The target was the growth inhibitor PemK from Maricaulis sp.

Target sequence: MAFPEPETGRVIGYNFLWSHERDAGESAGRKARPVLILAVREITAGREVWVVPFTGQDHAETPHAVAVPPRVQAHLGLTRDASYIIASQINVFVWPGADLNRYPERDGVMDIGFVPPALLRQVQIALRSAWESQAADKTVRDPAS

Starting binder sequence: MSFAEKLIEKVKEVLEEAEKEVDKEEMEAIKEVIENSKSKDSLESFLKSALLEILEDPEEAKKYLKKIKKVI

Predicted structure:
């Protein structure tokens, strides 16, 4: 099997597209990064997946950013590139999609592992808060070609 | 009792035996993942991550994961 199952809580490698990149006319993410699957919905076209990105940049002051504990970073084999999860930036696609990618910093694996339940819940809450305050930005990605 | 219900009850039993409490929100996250899981390998991977965080002791996490895997 080439792809893991899309499941809430799984972390995968993905060419995530930020809203500012989308608004600038870009149609593909610049590089693979870890993303967290927050929702999987059965729709007519298949399995619709919602992902939010990890980032290594300092987001202590960023609304709806969730800090990733160092022990969780270590467990996932992620270090400086995964200090925060940005719950206000969402990509949505039909699994498996064209933008699934190997993550070079984890020896080129696509399936990075699962976040623990406390972190998953924090991110779910942050997404809900971002959505209800109209701060969430959803980018629908093109189906696989 | 469904497989998911059996597994959730085993997780609760293990946490009680380990004298660890998780709050309601964390338990709901555990239930959600178990109820929506697509494979035994995914469940094992998730439960390993959960136990490593909750127990904060890799040897205890390994011990209790073995007990839970008997239900999987």
């Amino acid at each position: 099997m080439a792809f893991p199952e899309p499941e809430t809580g799984r972390v995968i490698g993905y060419n995530f597209l930020w809203s500012h990149e989308r608004d600038a006319g870009e149609s593909a993410g610049r590089k693979a990064r870890p993303v967290l699957i927050l929702a999987v919905r059965e729709i007519t076209a298949g399995r619709e997946v919602w992902v939010v990105p990890f980032t290594g940049q300092d987001h202590a002051e960023t609304p709806h950013a969730v800090a990733v504990p160092p022990r969780v970073q270590a467990h996932l084999g992620l270090t400086r590139d995964a200090s925060y999860i940005i719950a206000s930036q969402i990509n949505v696609f039909v699994w498996p999609g064209a933008d699934l990618n190997r993550y070079p910093e984890r020896d080129g694996v696509m399936d990075i592992g699962f976040v623990p339940p406390a972190l998953l819940r924090q991110v779910q809450i942050a997404l809900r808060s971002a959505w209800e305050s109209q701060a969430a930005d959803k980018t629908v990605r093109d189906p696989a070609s | 009792m469904s497989f998911a219900e059996k597994l959730i009850e085993k997780v609760k039993e293990v946490l009680e035996e380990a004298e660890k409490e998780v709050d309601k929100e964390e338990m709901e996250a555990i239930k959600e993942v178990i109820e929506n899981s697509k494979s035994k390998d995914s469940l094992e991977s998730f439960l390993k991550s959960a136990l490593l965080e909750i127990l904060e002791d890799p040897e205890e996490a390994k011990k209790y994961l073995k007990k839970i895997k008997k239900v999987i």

All structures and binding effects described here were inferred by computation, and none was measured.

## Step 1: position 46

The first edit, F to Y at binder position 46, gave much weaker predicted binding than the starting design, which remained the incumbent. The binder's F46, in helix 3, had rested against target F114 and P117, and the variant could not be placed reliably on the target. Tyrosine keeps the ring but adds a hydroxyl, which may have been difficult to accommodate at this nonpolar patch in the starting design.

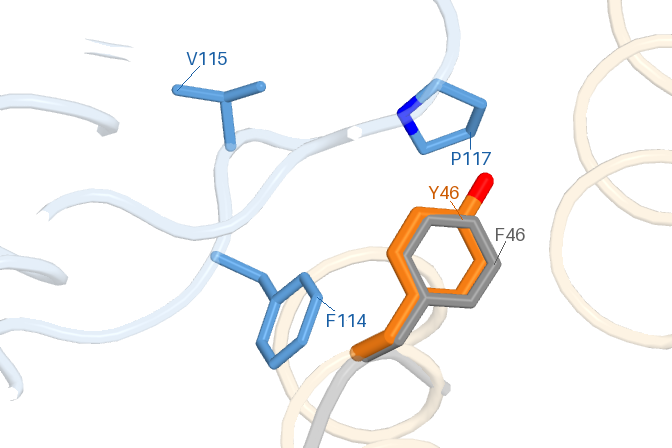
F to Y at position 46 near target F114, V115 and P117, with the old side chain in gray, the new one in orange and target residues in blue. The close-ups each come from a single predicted structure, whose polar contacts are dashed; only those that persist from model to model count as bonds in the text.

## Step 2: position 22

Against the incumbent, V to F at position 22 lost on predicted binding and was discarded. This binder loop residue had made no consistent contact with the target, yet the variant had no dependable binding mode. The contacts did not explain the loss, although a bulkier side chain could have disturbed the binder's own packing.

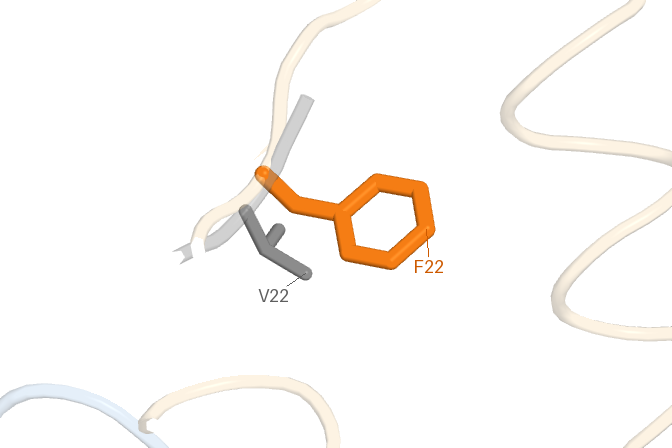
V to F at position 22, with no target residue near enough to be drawn.

## Step 3: position 38

With K to S at position 38, the binder was predicted to hold the target less tightly, and the incumbent stayed. The loop residue K38 had lain against target E5 and E7, with a backbone hydrogen bond to E7. The variant's placement was uncertain. Serine retains the backbone groups, so the loss more plausibly came from removing a long, positively charged side chain beside acidic residues.

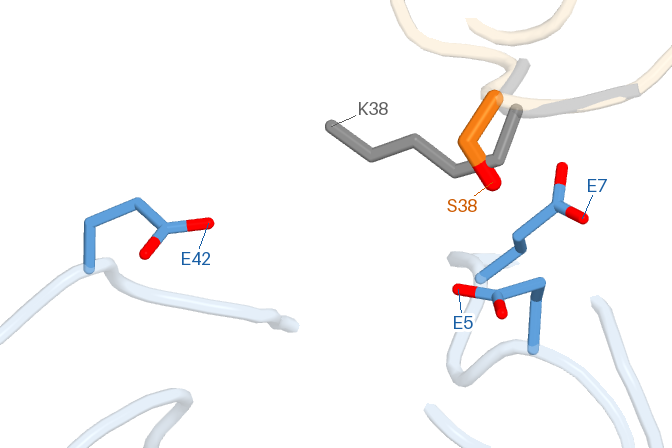
K to S at position 38 with target E5, E7 and E42.

## Step 4: positions 29 and 42

With A to G at position 29 and S to V at position 42 applied, computed binding was greatly reduced, and both edits were dropped. The binder's A29, in helix 2, had touched target P117. Its S42, in helix 3, had hydrogen bonded to target E7 and R10 while contacting F114. No convincing complex emerged for the variant. Glycine tends to destabilize helices and valine lacks serine's hydroxyl, so either edit could have been responsible.

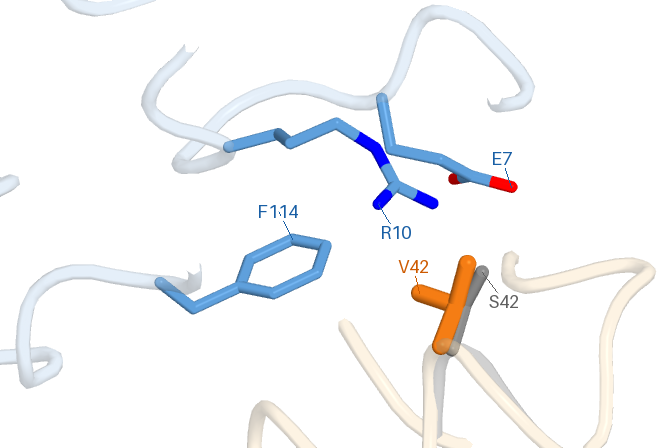
S to V at position 42 with target E7, R10 and F114.

## Step 5: positions 25 and 50

The mutant with E to D at position 25 and A to N at position 50 looked like a large step backward in the predictions and was rejected. The binder's E25, in helix 2, had formed a salt bridge with target R121, and its A50, in helix 3, had sat against P117. The mutant had no well-defined position on the target. Aspartate may have been too short for the bridge, or asparagine too large and polar beside the proline; the two effects were not separated.

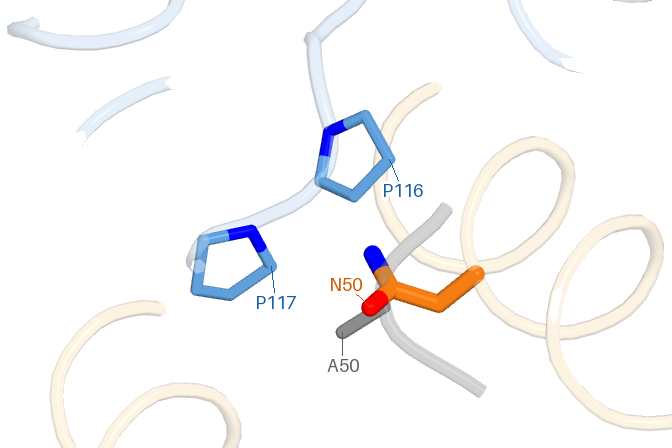
A to N at position 50 with target P116 and P117.

## Step 6: position 52

Under L to A at position 52, the modelled interface became much weaker, leaving the incumbent unchanged. The binder's L52 had packed from helix 3 against target H75, whereas the alanine variant could not be docked reliably. Alanine suits a helix, so the loss of nonpolar surface against the histidine ring was the likelier cause.

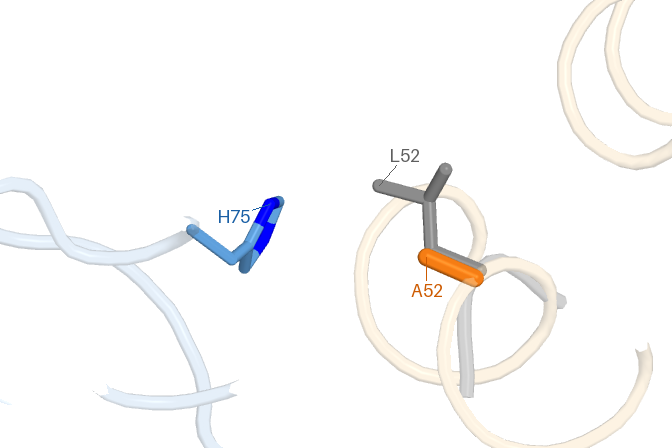
L to A at position 52 with target H75.

## Step 7: positions 37 and 46

In short, S to L at position 37 together with F to Y at position 46 gave better predicted binding, and this variant became the incumbent. In the binder's loop, S37 had hydrogen bonded to target E7, whereas L37 packed against both E7 and F114. Y46 kept the contacts that phenylalanine had made with target F114 and P117.

The interface also shifted elsewhere. Binder L52 reached target R71, and binder E53 gained contact with A118 and a hydrogen bond to its backbone. In helix 2, E26 lost contact with target P117 and A118, and A29 with P117.

Because the same tyrosine had fared badly alone in step 1, the leucine evidently made the difference, perhaps by adding nonpolar cover over target F114. Leucine was not tested alone, so whether tyrosine helped or was merely tolerated remained unknown.

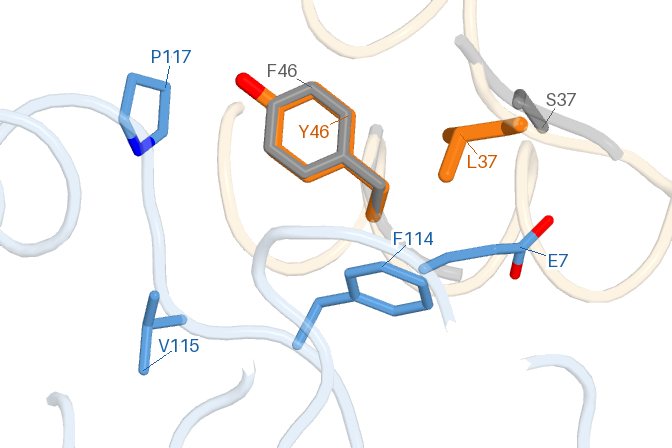
S to L at position 37 and F to Y at position 46 with target E7, F114, V115 and P117.

## Step 8: position 26

Against the incumbent, E to V at position 26 won on predicted binding and was carried forward. Neither side chain at this helix 2 position made a persistent target contact. Elsewhere, binder E53 gained a hydrogen bond to the backbone of target L119, while binder L52 lost its contact with R71. The benefit appeared indirect: removing a charge near the target's nonpolar P117 and A118 may have let the binder settle more favorably.

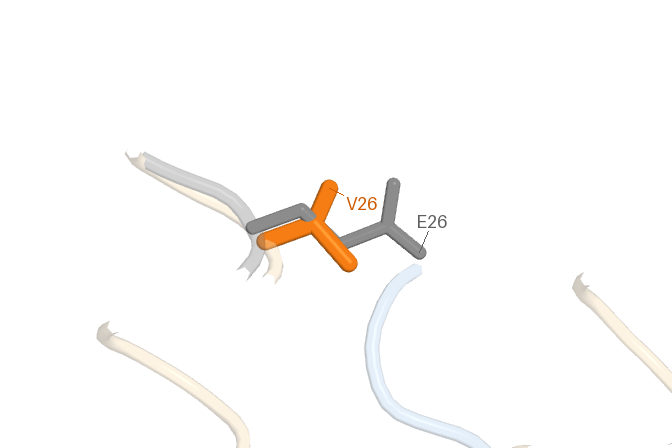
E to V at position 26, with no target residue within drawing range.

## Step 9: positions 48 and 53

With K to R at position 48 and E to H at position 53, the binder was predicted to bind far less tightly, and neither edit was kept. Both positions lay in helix 3. K48 had contacted target H75, while E53 had lain along target P116, P117 and A118 and hydrogen bonded to the backbone of A118 and L119. The variant's placement was unreliable. A carboxylate suits the exposed backbone NH groups at the start of a target helix, and histidine would probably replace it poorly, although the arginine may also have contributed.

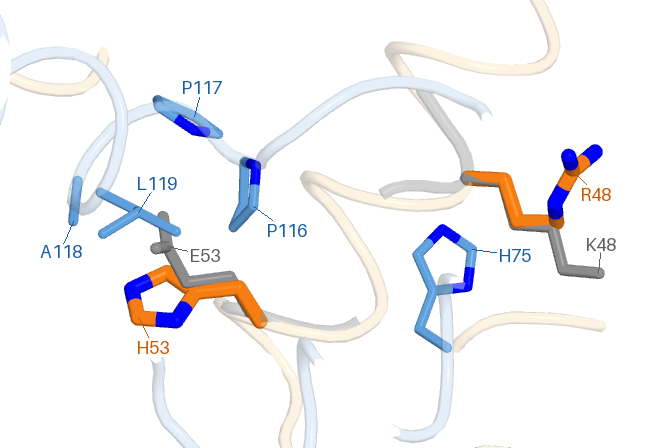
E to H at position 53 and K to R at position 48, laid onto the earlier design's pose, with target H75 and P116 to L119.

## Step 10: position 46

With Y to D at position 46 applied, expected binding fell sharply, and tyrosine was retained. The binder's Y46 had covered target F114 and P117, and no credible complex was obtained with aspartate. Every incumbent so far had carried an aromatic ring here, suggesting that a short, charged side chain left this nonpolar patch poorly matched.

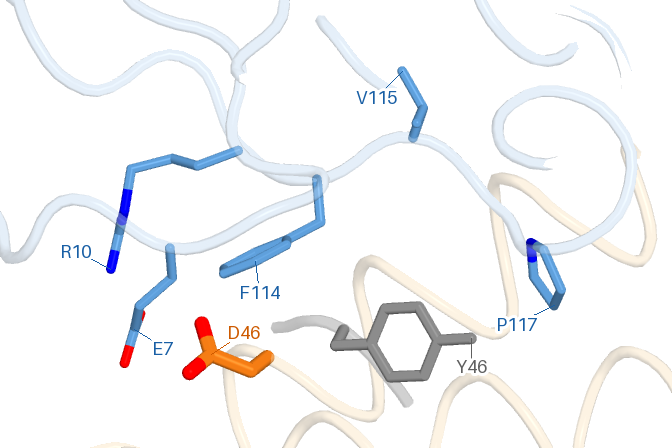
Y to D at position 46, laid onto the earlier design's pose, with target E7, R10, F114, V115 and P117.

## Step 11: position 49

The mutant with S to I at position 49 looked like a major setback in the modelling and was discarded. The binder's S49, in helix 3, had touched target H75 and hydrogen bonded to the backbone of F114. The mutant had no settled binding mode. Isoleucine has no hydroxyl to offer, and its branched side chain probably crowded a site so close to the target backbone.

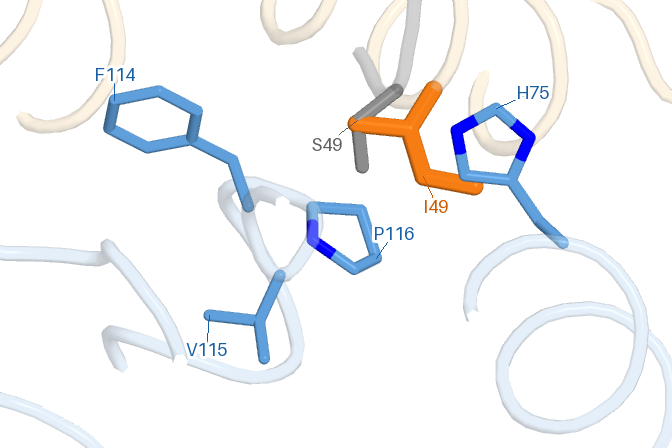
S to I at position 49 with target H75, F114, V115 and P116.

## Step 12: positions 37 and 48

Under L to V at position 37 and K to N at position 48, the predicted interface weakened greatly, and the incumbent stood. Binder L37 had packed against target E7 and F114, and binder K48 against H75. The variant could not be positioned with certainty. Both replacements were shorter and may have failed to reach their partners, but the loss could not be assigned to either one.

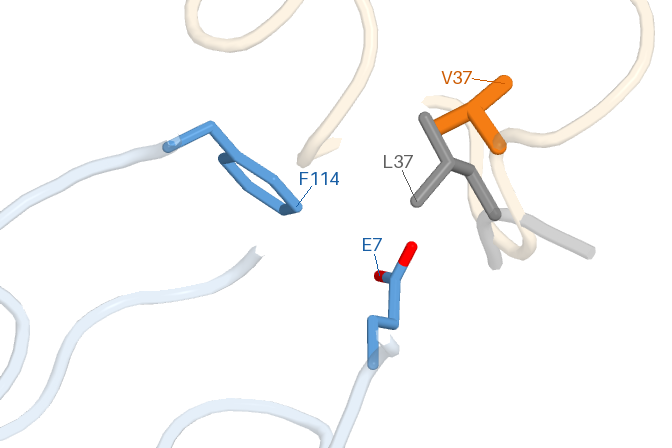
L to V at position 37 with target E7 and F114.

## Step 13: position 53

In brief, E to W at position 53 gave much worse predicted binding and was rejected. The binder's E53 had hydrogen bonded to the backbone of target A118 and L119, and no trustworthy arrangement was found with tryptophan. Its bulky ring system cannot accept those bonds as a carboxylate does. This single edit supported the interpretation offered for histidine in step 9.

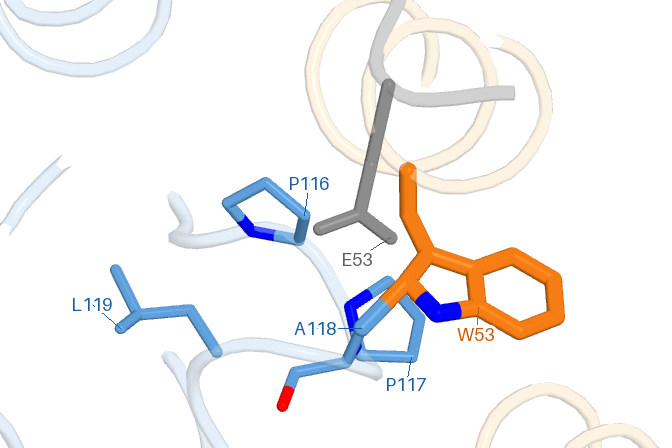
E to W at position 53 with target P116, P117, A118 and L119.

## Step 14: positions 37 and 55

Against the incumbent, L to S at position 37 combined with L to V at position 55 lost heavily on predicted binding and was dropped. Binder L37 had contacted target E7 and F114, whereas L55, in helix 3, had no regular target contact. The variant's binding mode was unresolved. It restored the pairing of S37 with Y46 that had fared poorly in step 1, making the lost leucine at 37 a plausible cause, though valine could also have weakened the helix.

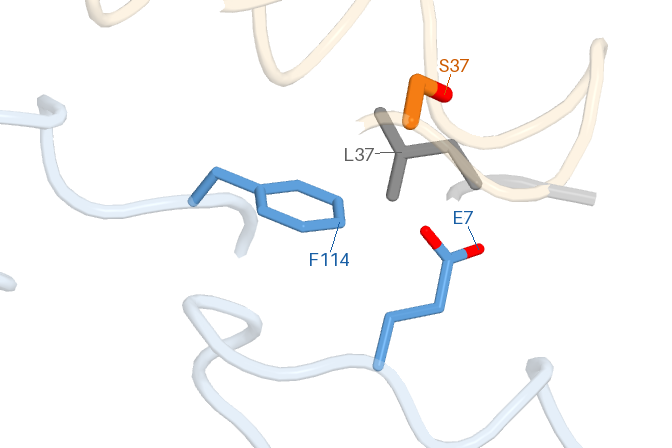
L to S at position 37 with target E7 and F114.

## Step 15: position 29

With A to M at position 29, the binder was predicted to bind more tightly, and the variant became the incumbent. A29 had no longer been making steady contact with the target, whereas M29 reached from helix 2 to target P117, L120, R121 and Q124. Binder E25 also regained contact with R121, and binder V26 met A118. The long, flexible, nonpolar side chain probably filled space along the target helix that alanine had left empty.

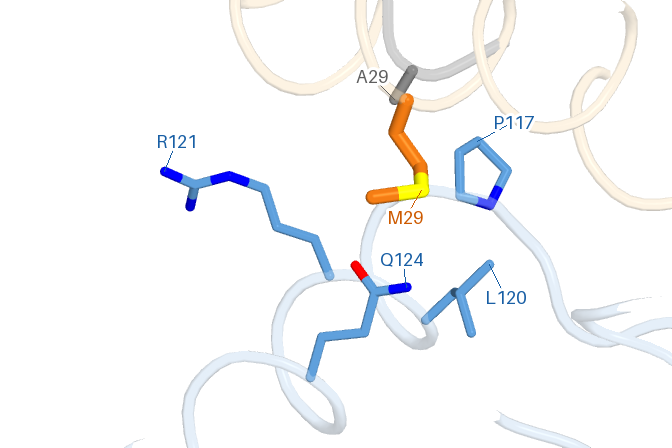
A to M at position 29 with target P117, L120, R121 and Q124.

## Step 16: position 48

With K to Y at position 48 applied, computed binding was severely reduced, and lysine was kept. The binder's K48 had lain against target H75, and the tyrosine variant lacked a reliable placement. A rigid ring may have fitted less well than lysine's flexible chain. Variants with arginine or asparagine here had also lost, but each carried a second edit, so only this step isolated the position.

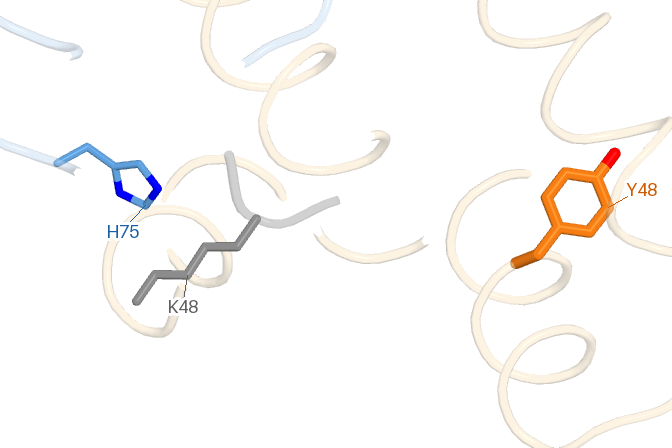
K to Y at position 48, laid onto the earlier design's pose, with target H75.

## Final design and the target's preferences

The best design was the incumbent from step 15, carrying E to V at position 26, A to M at position 29, S to L at position 37 and F to Y at position 46. Its interface was modelled with confidence, and its predicted binding was far better than that of the starting design.

Final binder sequence: MSFAEKLIEKVKEVLEEAEKEVDKEVMEMIKEVIENLKSKDSLESYLKSALLEILEDPEEAKKYLKKIKKVI

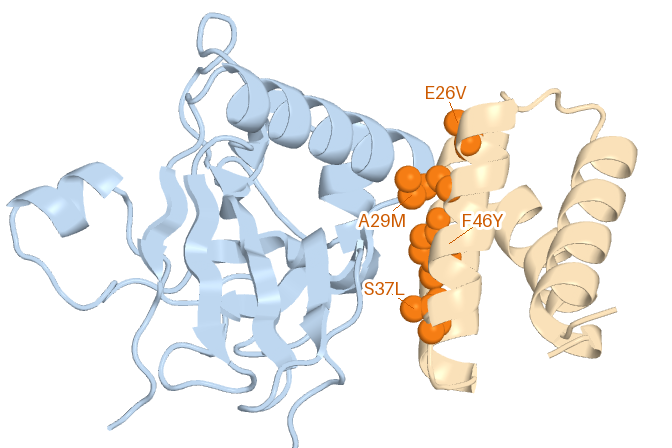
The final complex, with the target in pale blue, the binder in pale orange and the side chains that differ from the start as orange spheres.

The predictions favored nonpolar cover over target F114, P117 and the adjoining helix. This came from leucine at binder position 37, an aromatic ring at 46 and methionine at 29, with I30 and the small A50 also against P117. Valine was preferred to glutamate at 26, and tyrosine at 46 succeeded only alongside L37.

Around this patch, the predictions favored well-fitted polar groups on the binder: glutamate at 53 for the backbone of target A118 and L119, and serine at 49 for the backbone of F114. S42, which bonded to target E7 and R10, and E25, beside R121, were also retained, though tested only in paired edits. Long side chains were favored at the edges, with binder K38 beside target E7 and binder K48 and L52 against H75.

The predictions argued against bulky replacements at binder positions 22, 49 and 53, aspartate at 46, tyrosine at 48, and shortening the side chains at 38 or 52.